# Reshaping a minibinder's interface with Tctex-type 1

The target was dynein light chain Tctex-type 1.

Target sequence: MEEYHSGDEVAFSPDEASNAVKECIEGVIGGVDYNQNNVNQWTARIVEHSLTQLVKQGKPFKYIVNCAVMQKSGAGLHTANSCYWDTTTDGSCTVRWENRTMYCVVGVFAVAIAL

Starting binder sequence: SMMRRVFLAFIQQLRGAFGEPVEGAMRELRRIARSSRTDREMARRLERAIARLRRENPGSDEIQLALTAARSFLEALVRLSQ

Structure prediction before any mutation:
Amino acid sequence: MEEYHSGDEVAFSPDEASNAVKECIEGVIGGVDYNQNNVNQWTARIVEHSLTQLVKQGKPFKYIVNCAVMQKSGAGLHTANSCYWDTTTDGSCTVRWENRTMYCVVGVFAVAIAL
Amino acid sequence: SMMRRVFLAFIQQLRGAFGEPVEGAMRELRRIARSSRTDREMARRLERAIARLRRENPGSDEIQLALTAARSFLEALVRLSQ
């Protein structure tokens, strides 16, 4: 009776998605400083790794994953994590990340494929 | 439309994540998304507004990051709608 996921195990988990995405961001850019020549490659890798981790969960969702990286323009450092559940979609989370030289934002939207 | 709904949801999340510094910019993007007749018009108007708002707010890292994320997400949504 494990053919279909039911109850809370099938639902989108913003916390699980956020943690998976944060690990992907750290793995790709956590140890490097901003470099304009690499940003496009970094964003593509973050999206690819995030999608791979989300798909591995085996839940019946299609995912929209978006990543943006921006160089910090000043001396201000601010660290914030936020996850939001939007009841008008099947699920979503947004991860805001930073190190000393750049910001990264990843948005994940999960759309159920059963309908 | 799905593109409009998903973009509006993302804008609300950016408002929550960044707070007061981005409120005005996100309000403007929301107004444009709601008032556009088609997804194509919405994307075009949003792209122009994002570029304008970035130029008008050069000293705010919060606004710059939120607008960079909004532009990138819009581009992804456009690709998915084709």

All structures here were computed, so every effect on binding is a prediction rather than a measurement.

## 1. A69V and L77I

The first candidate combined A69V and L77I in binder helix 4, and predicted affinity stayed about level. Alanine 69 had rested against target V105, and the larger valine reached target A68 as well. Meanwhile, isoleucine 77 gave up most of leucine's contact with target I64. A gain and a loss may have cancelled, or neither may have mattered. The starting sequence remained the working design.

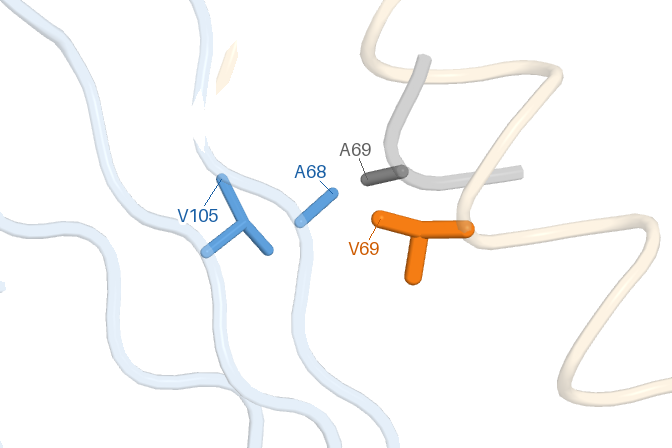
Binder swap A69V is shown with the old side chain in gray, the new one in orange, and target A68 and V105 in blue. Here and below, any dashes link polar atoms that lie close in one sampled model; the text counts only contacts that most of the models share.

## 2. F10L and Q13L

Swapping in two leucines on helix 1, F10L and Q13L, left the modelled interaction about as strong as before. Binder F10 had touched target G107, whereas leucine found no consistent partner. Leucine 13 still lay against target Y84, but its nonpolar side chain could not reproduce glutamine's hydrogen bonds to the Y84 backbone and target S92. New contacts elsewhere, including binder F18 and E62 against target L77, may have compensated. Neither swap was kept.

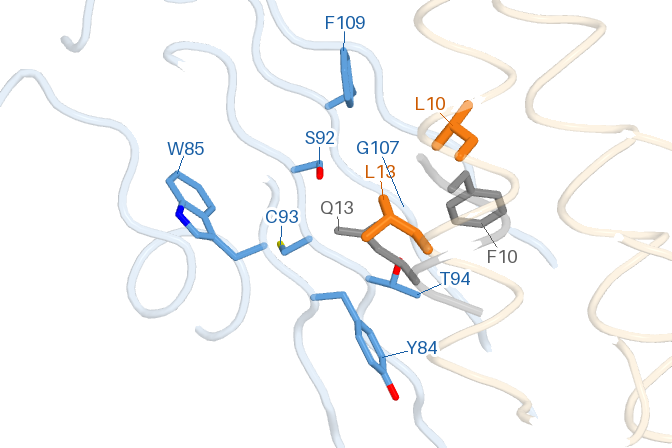
Binder swaps F10L and Q13L appear with target Y84, S92, G107 and F109.

## 3. A17L

With the single helix 1 swap A17L, predicted affinity rose sharply. Alanine had only grazed target S82, Y84 and R96. Leucine settled against all of them and also reached target C83 and T94, spanning a loop and a strand. Its longer hydrophobic side chain probably filled space that a methyl group left open, outweighing the loss of binder Q13's hydrogen bond to the target Y84 backbone. This candidate became the working design.

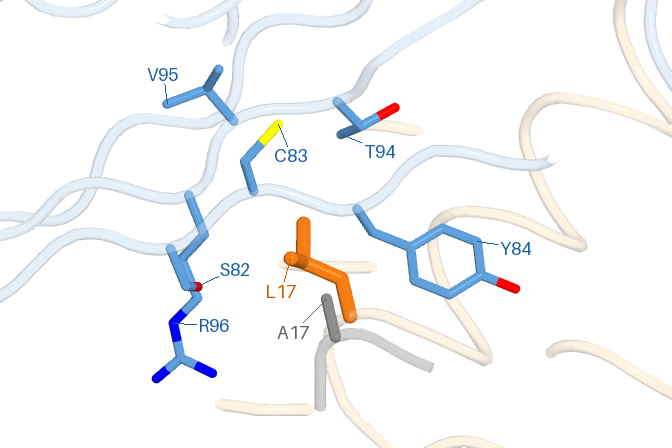
Target S82, C83, Y84, T94 and R96 are drawn around binder swap A17L.

## 4. L65Y and A69W

The next candidate placed L65Y and A69W in helix 4, and the modelled interaction became much weaker. Binder L65 had nestled among target M70, Y103 and V105, with binder A69 also against V105. The variant could not be placed reliably on the target, so its contacts were unknown. Two bulky aromatic rings plausibly overcrowded this hydrophobic patch, although their separate effects could not be distinguished. Both swaps were dropped.

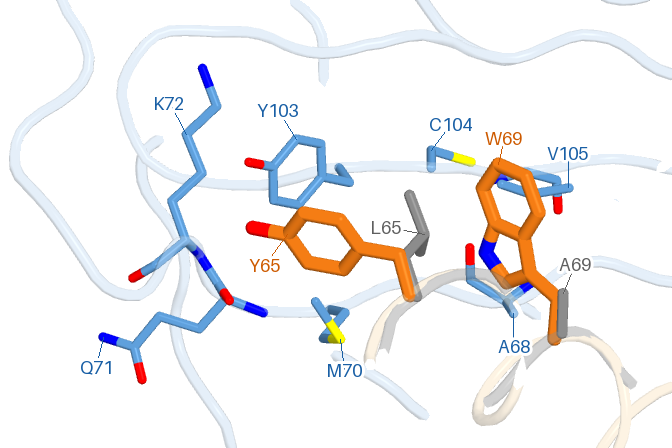
Binder swaps L65Y and A69W are overlaid on the earlier design's pose beside target A68, M70, Y103 and V105.

## 5. Q13V

Q13V, alone in helix 1, made predicted affinity fall steeply. Glutamine had contacted target Y84 and T94 and hydrogen-bonded to target S92 and T94. Valine retained only the packing against T94. Farther away, binder E62 lost its salt bridge to target R96, and binder S72 its hydrogen bond to target N66.

Leucine had been tolerated here in candidate 2, in a different background, so lost polarity may not have been the whole cause. Valine's short reach and its branching near the backbone, which suits helices poorly, may have contributed. The working design kept Q13.

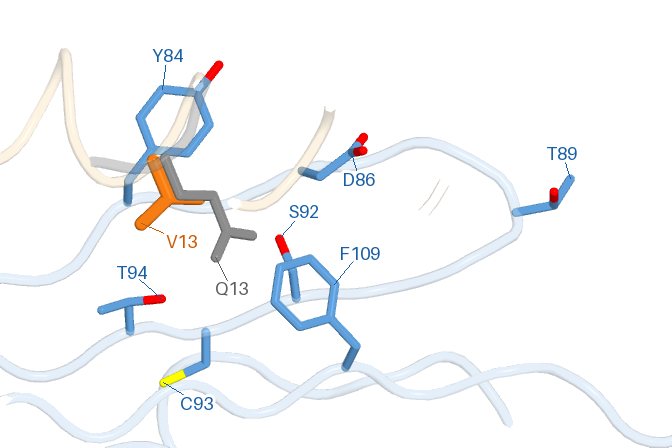
Binder swap Q13V is shown near target Y84, S92 and T94.

## 6. V6Y and F73L

Pairing V6Y in helix 1 with F73L in helix 4 made the modelled interaction stronger. Tyrosine 6 preserved valine's contacts with target I64 and F109 and extended to target V111. At binder position 73, leucine stayed against target N66 but exchanged target I64 for F109. The backbone of binder A69 also gained a hydrogen bond to target N66.

Redistributing bulk may have seated the helices better on the target's strands, but this comparison could not credit either swap alone. Both entered the working design.

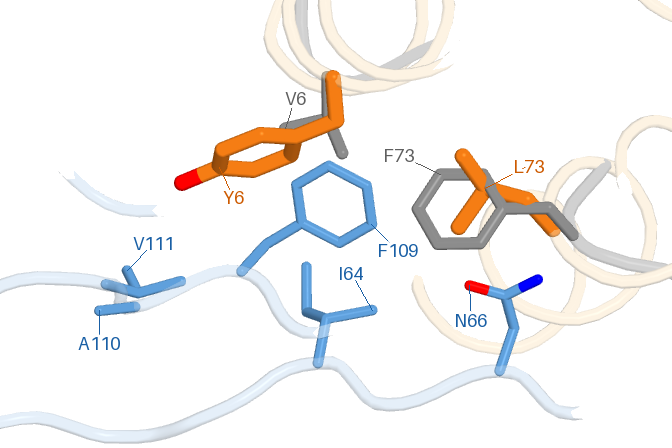
Binder swaps V6Y and F73L appear with target I64, N66, F109 and V111.

## 7. T68I and A76V

After T68I and A76V were introduced in helix 4, predicted affinity rose. Threonine 68 had only skimmed target A68 and M70, while isoleucine packed against M70, whose flexible, nonpolar side chain suits a hydrocarbon neighbour. Alanine 76 had lacked a steady partner, and valine reached target N66. Either modest enlargement, or both, could have helped by closing a gap. The pair was carried forward.

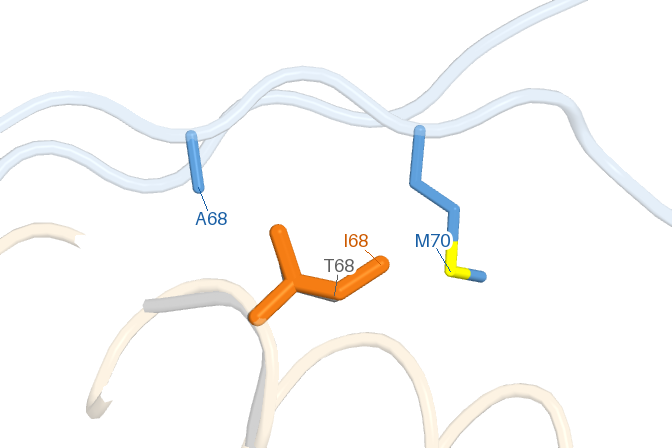
Binder swap T68I is drawn beside target A68 and M70.

## 8. F10G

F10G removed an entire side chain from helix 1, and predicted affinity hardly moved. Phenylalanine had lain against target T94 and F109, whereas glycine only brushed F109. Binder Q13 also lost its hydrogen bond to target T94, while binder L77 gained contact with target I64. These contacts did not readily explain why losing the ring cost so little. The working design retained F10.

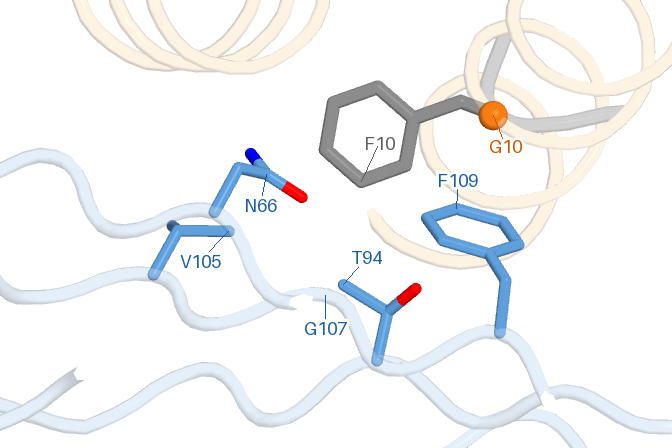
Target T94, G107 and F109 accompany binder swap F10G.

## 9. L65Y and L73M

This candidate carried L65Y and L73M, both in helix 4, and its modelled interaction was far weaker. Tyrosine 65 kept target M70 and Y103 as neighbours but lost V105. Methionine 73 retained target N66 and F109 and added G107. Binder D61 lost its packing against target M70 and S73, along with its hydrogen bond to the S73 backbone.

L65Y had now appeared in two large declines, suggesting that its rigid, hydroxyl-tipped ring fitted poorly in leucine's place, though neither candidate isolated it. The swaps were set aside.

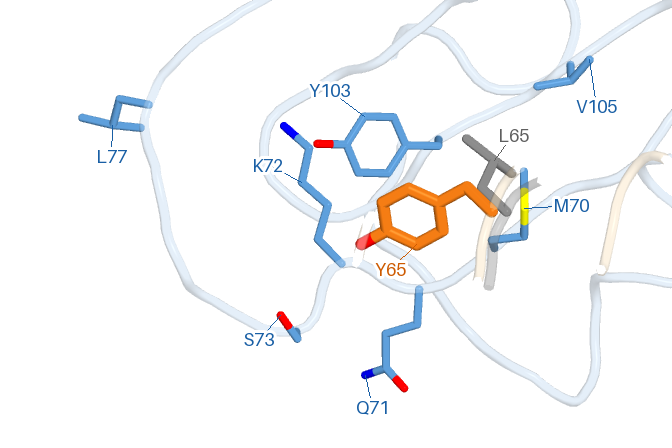
Binder swap L65Y is shown among target M70, S73, Y103 and V105.

## 10. Y6V and L17V

Two helix 1 swaps, Y6V and L17V, produced no clear change in predicted affinity. Valine 6 kept target F109 but lost I64, which binder M2 picked up. Valine 17 retained target T94 and R96 and gained D86, while losing the target loop residues N81, C83 and Y84. Binder Q13 added packing against target S92 and C93. These replacement contacts may have offset the shorter side chains. The working design was unchanged.

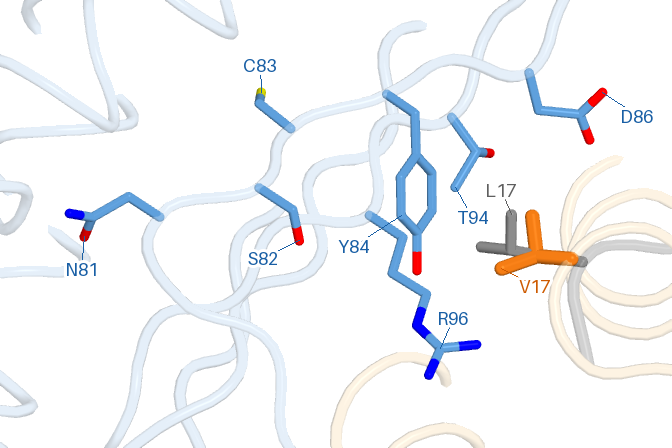
Binder swap L17V appears with target N81, C83, Y84, D86, T94 and R96.

## 11. E62D

Shortening an acidic side chain in helix 4 through E62D left the strength of the modelled interaction much the same. Glutamate had leaned on target loop residues L77 and H78 and hydrogen-bonded to the H78 backbone. Aspartate instead formed a salt bridge with the positively charged target R96. The two arrangements seemed to be of similar value, and binder E62 stayed.

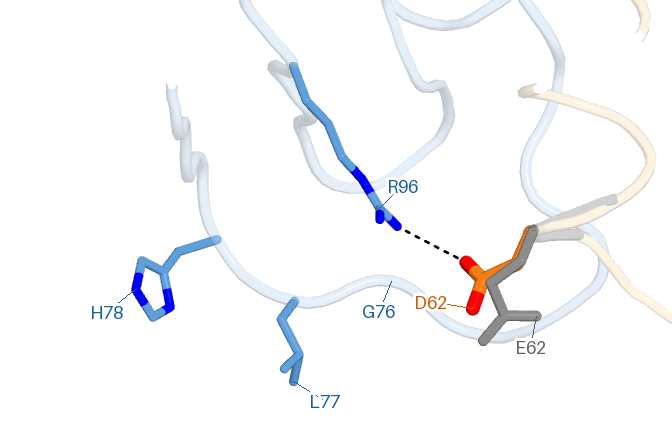
Target L77, H78 and R96 are shown with binder swap E62D.

## 12. V76I

With V76I in helix 4, predicted affinity held roughly steady. Valine and isoleucine both rested against target N66, and the extra carbon found no new partner. Their similar branched, hydrophobic shapes probably served equally well here. Valine remained in the working design.

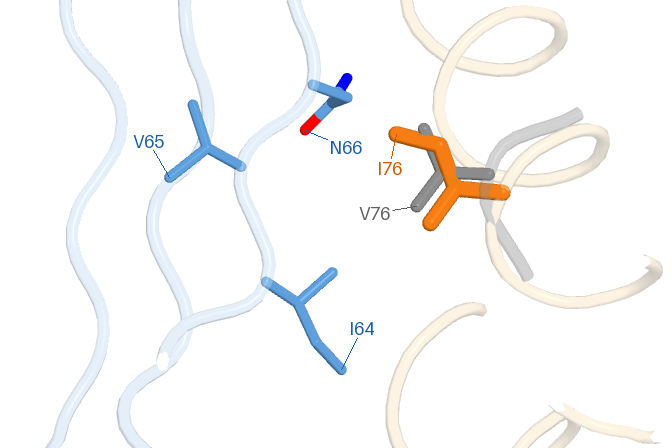
Binder swap V76I is drawn next to target I64, V65 and N66.

## 13. F18Y and S72M

When F18Y in helix 1 was combined with S72M in helix 4, predicted affinity fell markedly. Tyrosine 18 lay against target R96, as phenylalanine had. Methionine 72 replaced serine's hydrogen bond to target N66 with packing against N66 and C67, and the binder moved on the target. Binder Y6 lost target I64 and F109, and binder Q13 lost its hydrogen bond to target S92, although binder V76 gained target I64.

A long side chain at a small polar site may have displaced the binder, but a contribution from F18Y could not be excluded. Neither swap was retained.

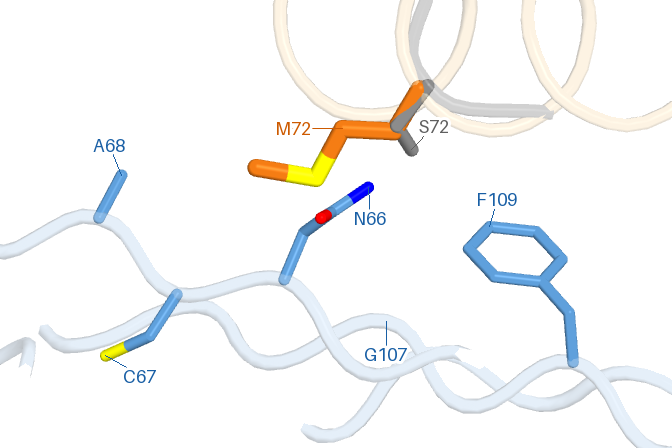
Binder swap S72M appears near target N66 and C67, with the old binder superimposed on the new pose.

## 14. Y6V

On its own, the helix 1 swap Y6V made little difference to the modelled interaction's strength. Valine again held target F109 and lost I64, while binder M2 and L77 gained contact with that isoleucine. Tyrosine therefore seemed dispensable in this background. That hinted that F73L had mattered more in candidate 6, although the design had changed in between. The working design kept Y6.

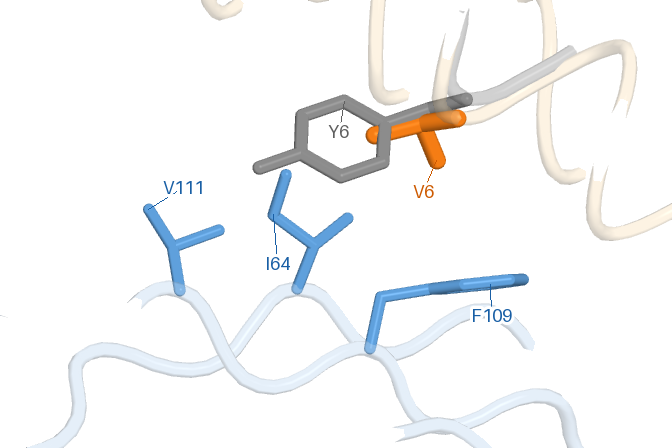
Binder swap Y6V is shown with target I64, F109 and V111.

## 15. A9R and Q13E

A9R and Q13E put opposite charges into helix 1, and predicted affinity was essentially unchanged. Arginine 9 kept alanine's contact with target F109, adding a salt bridge to target D90 and a hydrogen bond to target S92. Glutamate 13 preserved the hydrogen bonds to target S92 and T94, still packed against T94, and traded target Y84 for C93. The cost of stripping water from charged groups may have absorbed any gain. The pair was not adopted.

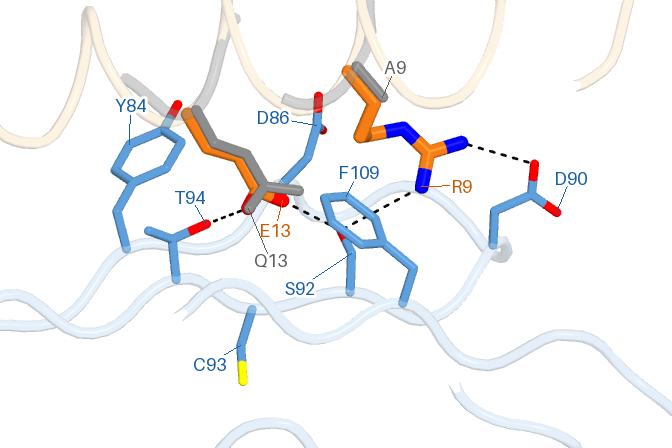
Binder swaps A9R and Q13E appear beside target D90, S92, C93, T94 and F109.

## 16. Q13N

Q13N shortened the amide side chain in helix 1, leaving the modelled interaction comparably strong. Asparagine gave up glutamine's packing against target T94 but still touched target Y84 and hydrogen-bonded to target S92 and T94. Keeping those polar contacts may explain why it was tolerated where valine had not been. Glutamine stayed in place.

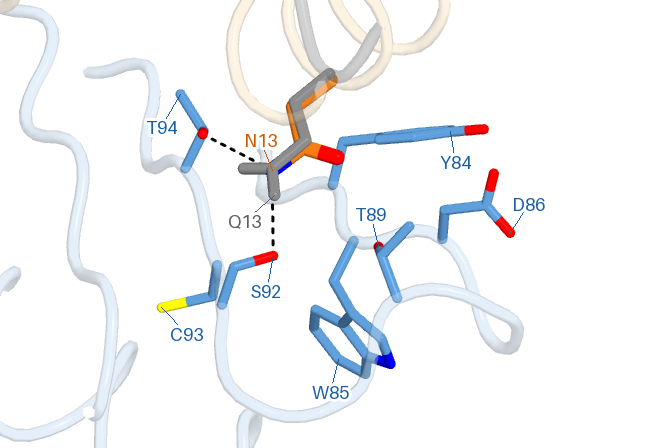
Target Y84, S92 and T94 are drawn around binder swap Q13N.

## The resulting design

The best design overall was candidate 7, which carried V6Y, A17L, T68I, F73L and A76V. Its predicted affinity was far above that of the start, and its interface was modelled with confidence.

Final binder sequence: SMMRRYFLAFIQQLRGLFGEPVEGAMRELRRIARSSRTDREMARRLERAIARLRRENPGSDEIQLALIAARSLLEVLVRLSQ

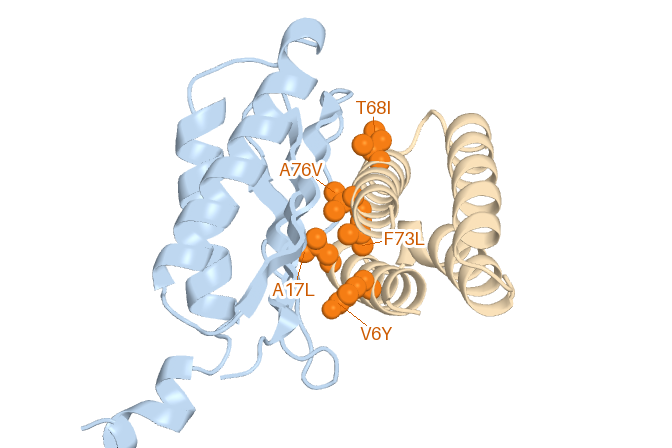
The whole final complex shows the target in pale blue and the binder in pale orange, with side chains that differ from the start as orange spheres.

## What this target wants from a binder

On binder helix 1, the predictions favored a hydrophobic side chain larger than alanine at position 17, near target Y84, T94 and R96. Leucine gave the only large gain traced to one swap, and valine was tolerated alongside Y6V. Binder position 13 suited hydrogen-bonding partners for target S92 and T94: glutamine, asparagine or, together with A9R, glutamate. Leucine was also tolerated there in an early pair. Binder positions 6 and 10 did not individually need aromatic rings.

On helix 4, the predictions favored moderately sized aliphatic side chains. Binder L65 sat among target M70, Y103 and V105, binder I68 against target M70, and binder L73 and V76 beside target N66, though the evidence came mostly from paired swaps. Polar contacts complemented this packing, with binder D61 hydrogen-bonded to target S73 and Y103, and binder S72 to target N66. Either acidic residue served at binder position 62.

The predictions argued against valine at binder position 13 and, less certainly because the swaps came in pairs, against tyrosine at 65, tryptophan at 69 and methionine at 72. Overall, they favored modest hydrophobic growth where a side chain fell short of the target, and disfavored much extra bulk where helix 4 already fitted closely.